# Designing a minibinder against a YdhG-like domain

The target is a bacterial YdhG-like domain-containing protein.

Target sequence: MAAEKTIDAYILGLGDWRGEIVAALRHLIREAAPETRESIKWAQPVFESHGPFAYIKAFPRQVNFGFWRGADLDDPEGLLIGDGDRMRHVTITAPDQMRPDVFTAWVRQAVALNAAKGDPTRNR

Starting minibinder: QKKDVKIKVYYSKDKKGNINAFAKVTKNGKTYNIFLFALKSKKTKKEYLSGFIMLGGKEIKKLKFPLVKSKKEAEKIIKKVVKELD

Folding the sequences together gives this model.
Amino acid sequence: MAAEKTIDAYILGLGDWRGEIVAALRHLIREAAPETRESIKWAQPVFESHGPFAYIKAFPRQVNFGFWRGADLDDPEGLLIGDGDRMRHVTITAPDQMRPDVFTAWVRQAVALNAAKGDPTRNR
Amino acid sequence: QKKDVKIKVYYSKDKKGNINAFAKVTKNGKTYNIFLFALKSKKTKKEYLSGFIMLGGKEIKKLKFPLVKSKKEAEKIIKKVVKELD
């Protein structure tokens, strides 16, 4: 099956509302950081600029939008969750939970952090 | 055209009161998604509704409209887009 090689195939393989959310998040990432690379890694969409900065993962009942340097992002509303040192995510279960202004700002910050600090998987 | 169109729309509002919209549209046996997001261009600093139409899991058209401040205005945009679907 070719369902895991591209984000397009990932979306088609879901075949439901989760694919719609994945497509919407991809659109926001492309708008905020058009030079980022897209790939499938660890069986999920991964977005890279000087290393990975964001991922999207579909579960049976939710879609997670996550950031490798999530703890370093500006989040005055406290939307990002997670217990690890740096990784954080938001959980989306319906389209009206999308926050395009907030999400695009996080994408820009995450890209800038990787550019300044390097690949988060190699630096702490 | 008559009863072949079903539209369900989810709305959200950003801190400035701009409306975002996500529509699921069934027209003539096909199911489309229409996404409209209030965004600000980093390069030009201009704000606009940025979006796209999805059919069968694929983007088929990009959309760009002025920002709107009400669900009624967003609904008018969605209805205009729906009329142009095949």
């Amino acid at each position: 099956m070719a369902a895991e090689k591209t984000i397009d195939a990932y979306i088609l393989g879901l075949g439901d509302w989760r694919g719609e959310i994945v497509a919407a998040l991809r659109h926001l990432i492309r708008e905020a950081a058009p030079e980022t690379r897209e790939s499938i890694k660890w069986a999920q969409p991964v977005f890279e600029s000087h290393g990975p900065f964001a991922y999207i993962k579909a579960f049976p009942r939710q879609v997670n939008f996550g950031f490798w340097r999530g703890a370093d992002l500006d989040d005055p509303e406290g939307l990002l969750i997670g217990d690890g040192d740096r990784m954080r995510h938001v959980t989306i279960t319906a389209p009206d939970q999308m926050r395009p202004d907030v999400f695009t700002a996080w994408v820009r910050q995450a890209v800038a952090l990787n550019a300044a600090k390097g690949d988060p998987t190699r630096n702490r | 055209q008559k009863k072949d169109v079903k539209i369900k729309v989810y709305y959200s509002k950003d801190k400035k009161g701009n409306i975002n919209a996500f529509a699921k549209v069934t027209k003539n046996g096909k199911t489309y998604n229409i996404f409209l997001f209030a965004l600000k261009s980093k390069k030009t600093k201009k704000e606009y509704l940025s979006g796209f139409i999805m059919l069968g899991g694929k983007e088929i058209k990009k959309l760009k409209f002025p920002l709107v401040k009400s669900k009624k205005e967003a609904e008018k945009i969605i209805k205009k887009v729906v009329k142009e679907l095949d």

All structures and binding outcomes here are model predictions, not measurements.

## The sheet facing the target's helices

The first mutant combines F22T, K24E and G51L. Checked in silico, it looks like a large downgrade. On the binder's second strand, Phe22 rests against target Glu20 and Pro95, whereas threonine reaches only the proline. Replacing binder Lys24 with glutamate removes a salt bridge to target Glu20 and probably introduces repulsion. Leu51, on strand 4, finds no lasting contact.

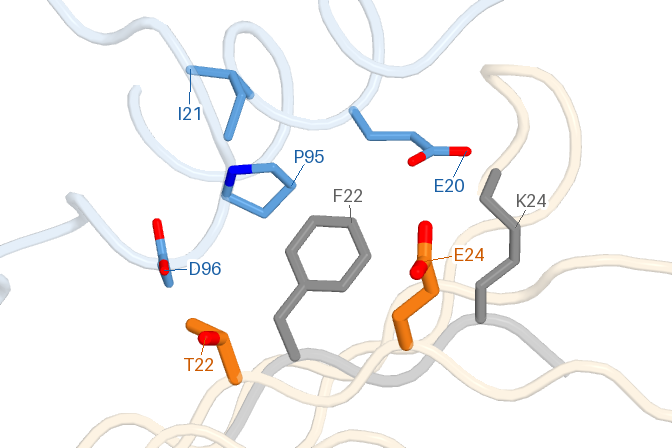
F22T and K24E near target Glu20 and Pro95, with old side chains gray, new ones orange and target residues blue. Throughout, dashed lines are the polar contacts of just the one model drawn; some don't hold up in repeat predictions, and the text doesn't count them.

In terms of predicted binding, L39F with S50K and G57K is a long step backward from the running best, still the starting design. Binder Leu39, on strand 3, lies against target Leu28, Glu31 and Pro100, while binder Ser50 hydrogen-bonds to target His27 and loop residue Gly57 grazes target Ile11 and Leu12. Larger side chains may crowd these sites, but the mutant cannot be placed reliably enough to tell.

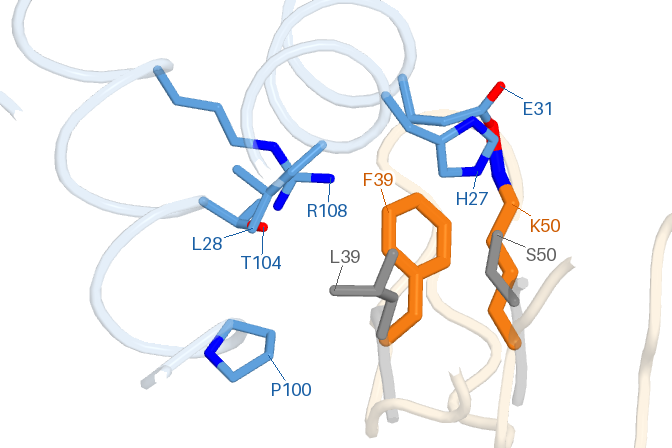
L39F and S50K beside target His27, Leu28, Glu31 and Pro100.

In the L39K and F52K mutant, predicted recognition of the target is much poorer. Binder Phe52, on strand 4, normally covers target Ala23, Ala24 and His27. No dependable complex emerges, plausibly because both lysines would have to give up water to sit on largely nonpolar surface.

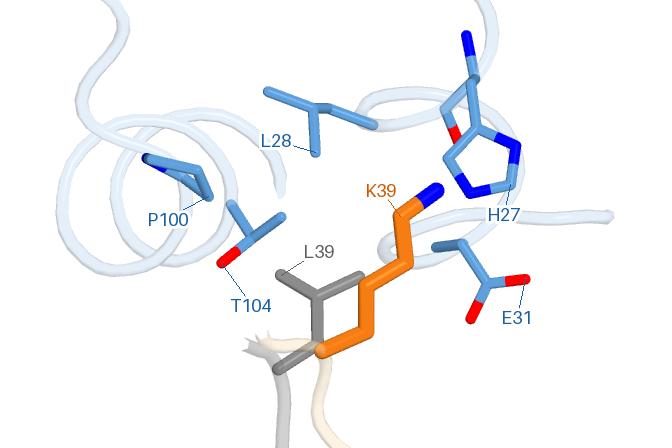
L39K, laid onto the earlier design's pose, near target Leu28, Glu31 and Pro100.

Modelled together, F22Y, F37M and A38G look like a severe downgrade. Binder Phe37, on strand 3, spans target Ala24, His27, Leu28 and Pro100; methionine loses the leucine. Binder Tyr22 loses target Glu20, and position 38 remains marginal. A flexible methionine may fill the site less well than a ring, and glycine may weaken the strand.

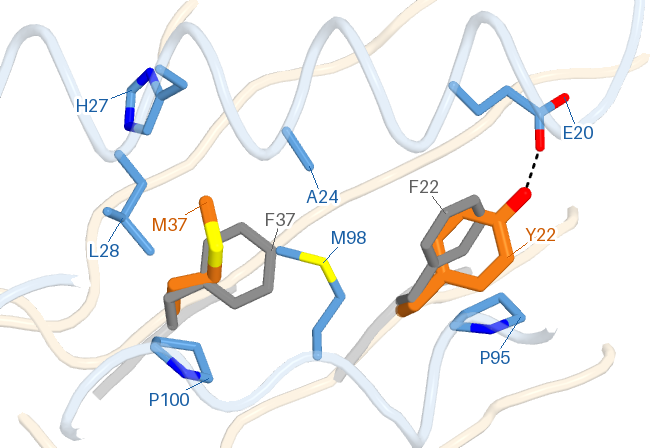
F37M and F22Y among target Glu20, Ala24, His27, Leu28 and Pro95.

For predicted binding, S12V with L39Y falls far behind the running best. Binder Ser12, on strand 1, ordinarily touches target Asp96, and valine would offer that carboxylate no hydroxyl. Tyrosine may be too bulky for the space binder Leu39 fills. The mutant's placement is too uncertain to test either idea.

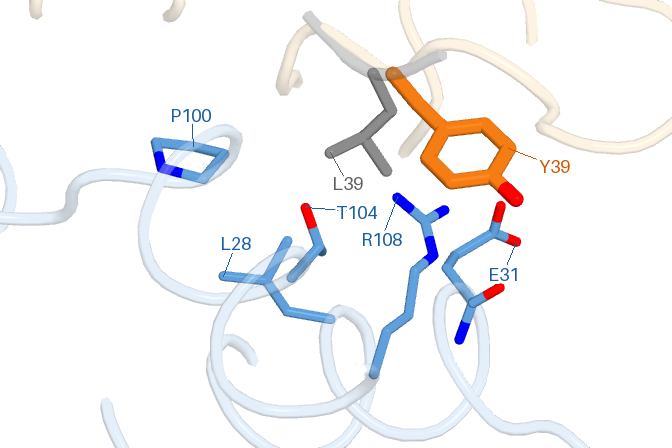
L39Y, laid onto the earlier design's pose, beside target Leu28, Glu31 and Pro100.

With Y48N and F52K, both on strand 4, computed recognition is far weaker, and no trustworthy arrangement is found. Asparagine may be too short to reproduce the hydrogen bond from binder Tyr48 to target Glu31, while lysine again puts a charge where binder Phe52 covers the target's alanines.

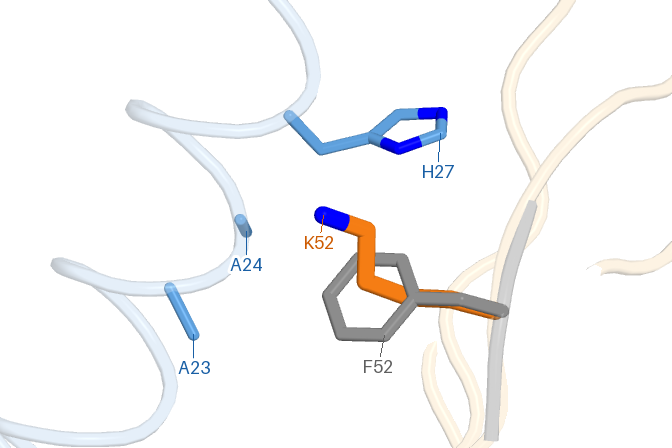
F52K, laid onto the earlier design's pose, facing target Ala23, Ala24 and His27.

## The flanking strands and the loop at position 57

Checked in silico, K24R with G57V looks like an upgrade. Binder Arg24 keeps the salt bridge to target Glu20 and also lies against that residue. Binder Val57 settles against target Asp8, Ile11 and Leu12, where glycine offered almost nothing, so a small hydrophobic side chain plausibly covers unused surface. Elsewhere, binder Lys62 pairs with target Glu31, although some contacts lapse, including binder Ser50's hydrogen bond. Both mutations are carried forward as the running best.

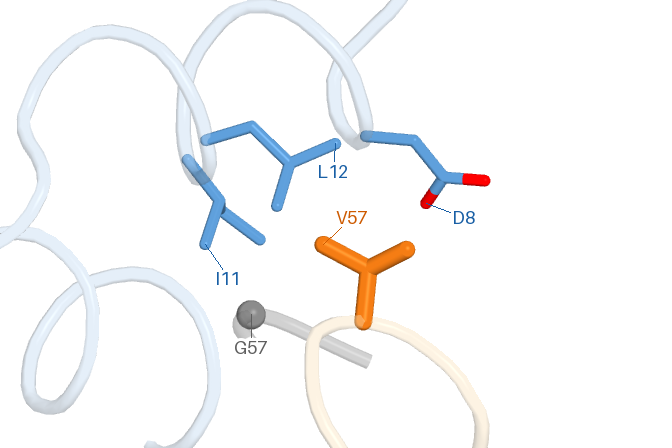
G57V beside target Asp8, Ile11 and Leu12.

In terms of predicted binding, adding Y11L, F22I and K62R is a major step backward. Binder Phe22, now against target Pro95 and Met98, gives way to an isoleucine that only brushes the surface, and binder Asn33 loses its hydrogen bond to target Glu20. Binder Leu11 stays peripheral and Arg62 preserves the salt bridge to target Glu31, making position 22 the likeliest cause.

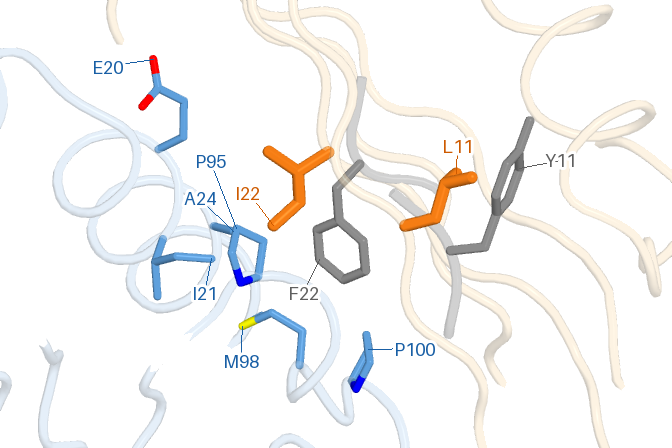
F22I and Y11L near target Glu20, Pro95 and Met98.

In the R24K and K40W mutant, predicted recognition is poorer. Binder Lys24 makes the same contacts with target Glu20 as arginine. On strand 3, however, the backbone hydrogen bond from binder Lys40 to target Arg108 disappears, and tryptophan supplies nothing lasting in return. That loss may explain the decline, though the return to lysine could contribute.

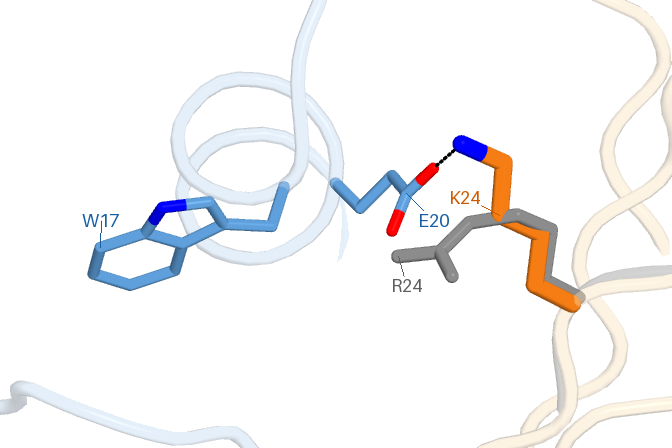
R24K beside target Trp17 and Glu20.

## Strand 4 and its surroundings

Evaluated computationally, Y10K with F52L and M54L looks like an upgrade. Binder Phe52 in the running best touches only target His27, while leucine also reaches target Ala24. Binder Met54 has no persistent partner, while leucine meets target Glu20 and Ala23. On strand 1, Lys10 exchanges tyrosine's contact with target Pro95 for one with Asp96. Binder Phe35 and Phe37 also gain target Met98. The leucines may fit the helix more snugly, but their contribution cannot be separated from the lysine's. All three mutations join the running best.

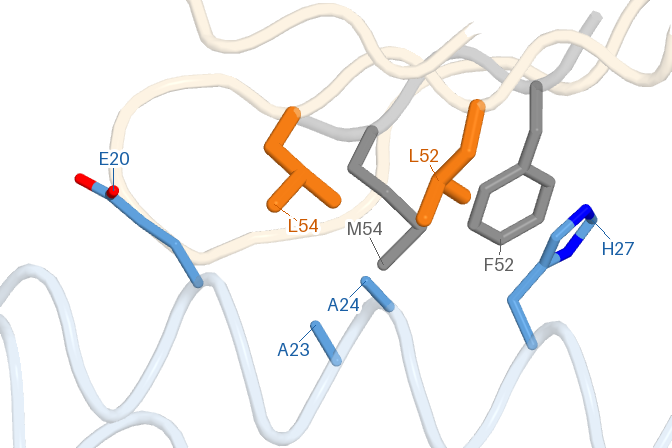
F52L and M54L against target Glu20, Ala23, Ala24 and His27.

For predicted binding, L52A with V57I and E59Y is a large step back. Binder Ala52 loses target Ala24 and scarcely reaches His27, probably leaving a gap. Binder Val57 by now contacts target Ile11, Leu12, Gly15, Gly19 and Glu20; isoleucine gives up Gly15 and Glu20. Tyr59, on the binder's fifth strand, only skims the target, as glutamate did.

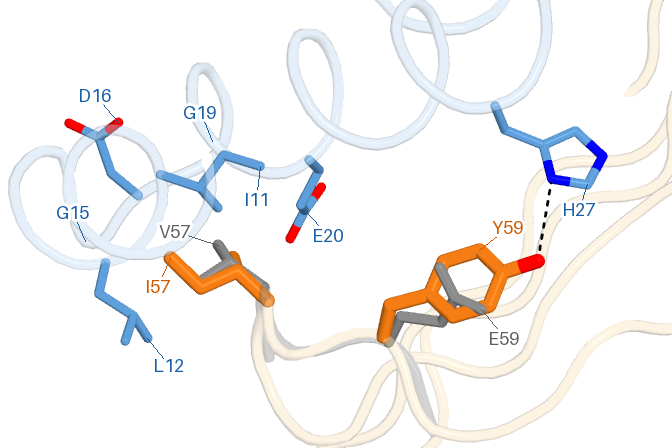
V57I and E59Y with target Ile11, Leu12, Gly19 and His27.

In the L52R and L54S mutant, modelled recognition is much poorer. Binder Arg52 keeps target His27 but loses Ala24, and binder Ser54 lets go of target Glu20 and Ala23. Alanines offer only methyl groups for contact, so charged or small polar partners probably serve them less well than leucine.

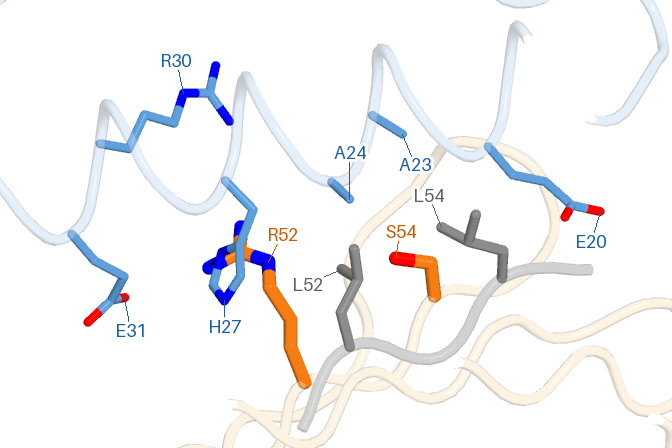
L52R and L54S opposite target Glu20, Ala23, Ala24 and His27.

## The edges of the interface

Checked in silico, K40N with S41N looks like a wash, and the running best stands. Binder Asn40 retains the backbone hydrogen bond to target Arg108 and adds another hydrogen bond to it, while position 41 remains barely involved. Exposed hydrogen bonds compete with water, which may be why the addition brings no clear gain.

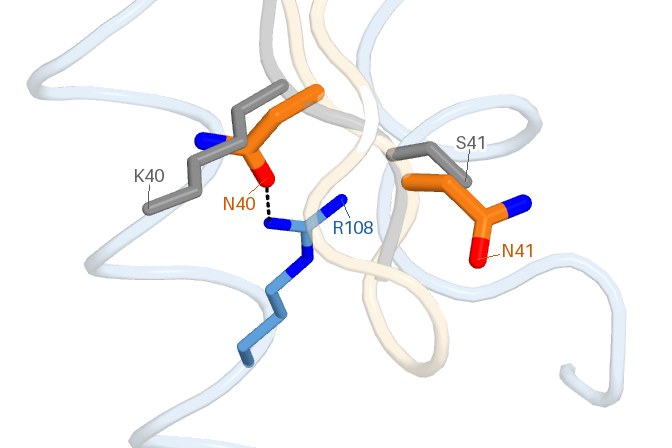
K40N and S41N next to target Arg108.

In terms of expected binding, V57W with K62H is a step backward. Binder Trp57 gains target Asp16 but loses Leu12, and binder Phe35 slips off target Glu20 and Met98. Binder His62 touches target His27, as lysine does in the running best. The large indole may displace neighbouring contacts more than it improves its own.

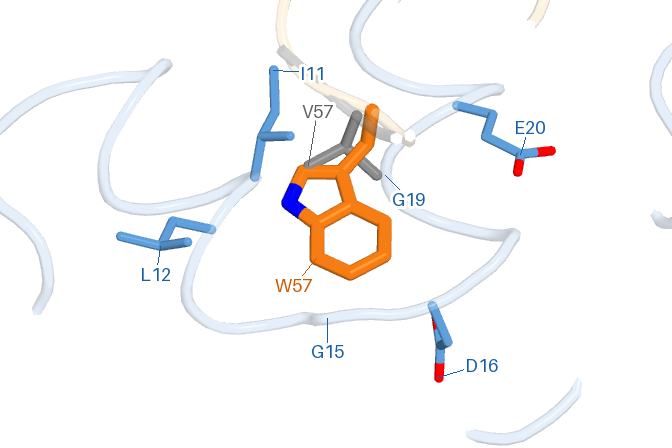
V57W near target Ile11, Leu12, Gly15 and Asp16.

## The central strands

In the F37H, L39Y and Y48F mutant, predicted recognition is far poorer. The binder shifts on the target: His37 meets target Arg99 instead of the patch formed by Ala24, His27, Leu28, Met98 and Pro100, and Tyr39 moves to target Asp101. Binder Phe48 lacks the hydroxyl that bonded to target Glu31. More polar side chains at 37 and 39, together with that lost bond, plausibly unseat the sheet.

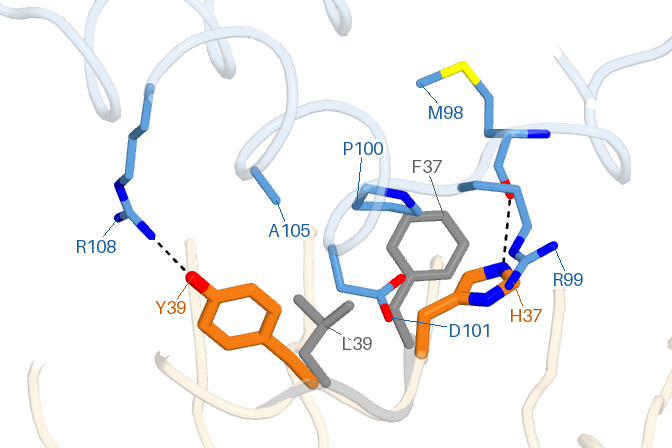
F37H and L39Y near target Arg99, Pro100 and Asp101, with the old binder laid onto the new pose.

Modelled together, F35W, L52Q and E59Q look like a steep downgrade. On strand 3, Trp35 keeps phenylalanine's contacts with target Glu20 and Ala24 but trades Met98 for Ala23, which binder Leu54 then loses. Binder Gln52 drops target Ala24, and Gln59 stays marginal. Crowding at 35 and polarity at 52 are both credible causes.

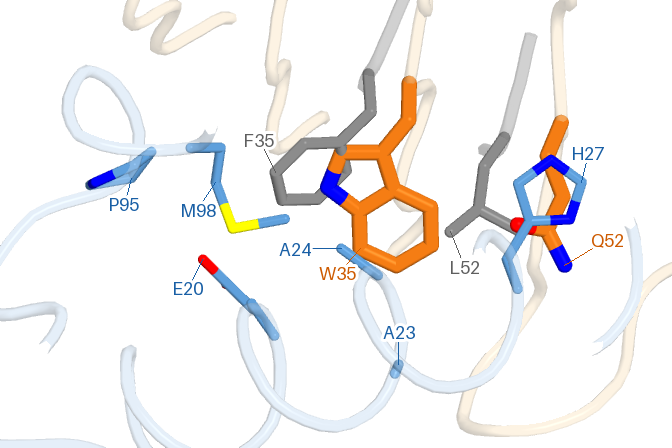
F35W and L52Q around target Ala23, Ala24, His27 and Met98.

For predicted binding, F37I with A38W and S50Y lands far below the running best. Isoleucine removes the binder's ring from the patch around target Leu28, tryptophan enlarges a residue that just skirts target Pro100 and Asp101, and tyrosine replaces the serine that again bonds to target His27. With no reliable model of this complex, the cause remains unresolved.

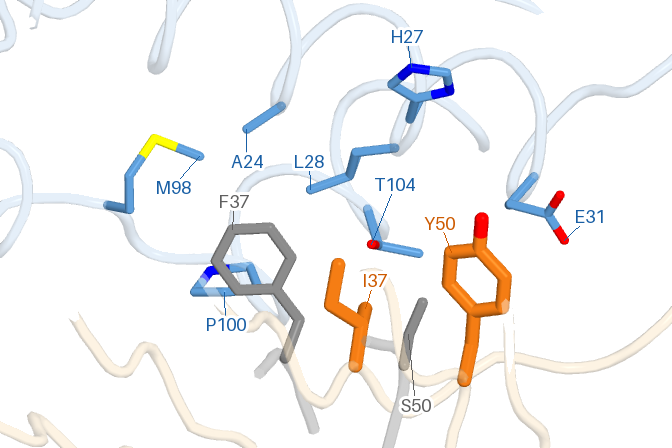
F37I and S50Y near target Ala24, His27, Leu28 and Pro100.

## What the target asks of a binder

The best design carries Y10K, K24R, F52L, M54L and G57V. Its predicted binding is far better than the starting design's, and its interface is modelled with confidence.

Final sequence: QKKDVKIKVKYSKDKKGNINAFARVTKNGKTYNIFLFALKSKKTKKEYLSGLILLGVKEIKKLKFPLVKSKKEAEKIIKKVVKELD

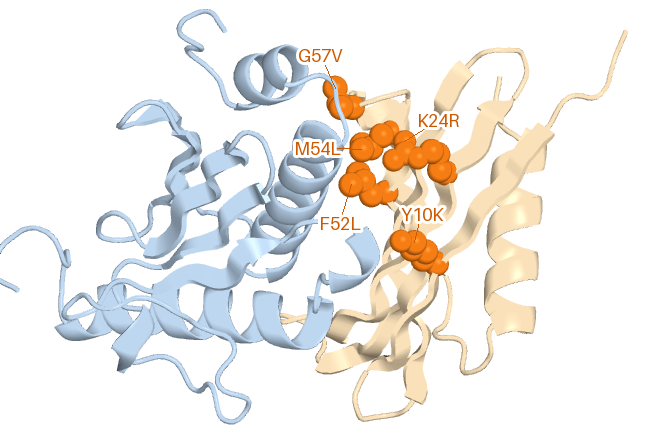
The final complex, with the target pale blue, the binder pale orange and side chains that differ from the start as orange spheres.

Every mutation was tested in combination, so preferences at individual positions are inferences. The predictions favor a hydrophobic sheet laid across the target's helical surface from Glu20 to Glu31 and extending to Pro95, Met98 and Pro100. On the binder, that means phenylalanine at 22, 35 and 37 and leucine at 39, 52 and 54. A compact valine at binder position 57 extends the coverage to target Ile11 and Leu12.

Around this core, they favor matched polar partners: binder Arg24 and Asn33 for target Glu20, binder Tyr48 for target Glu31, and binder Ser50 for target His27. Binder position 40 accepts lysine or asparagine, both of which preserve the backbone bond to target Arg108, and the binder's Lys10 sits beside target Asp96.

The predictions argue against an acid at binder position 24, charged or polar residues at 37, 39, 52 and 54, and shrinking 52 to alanine. They also discourage aromatic rings at 39, long side chains at 50 and tryptophan at 35, 40 or 57. The modelled interface appears to reward close fit more than bulk.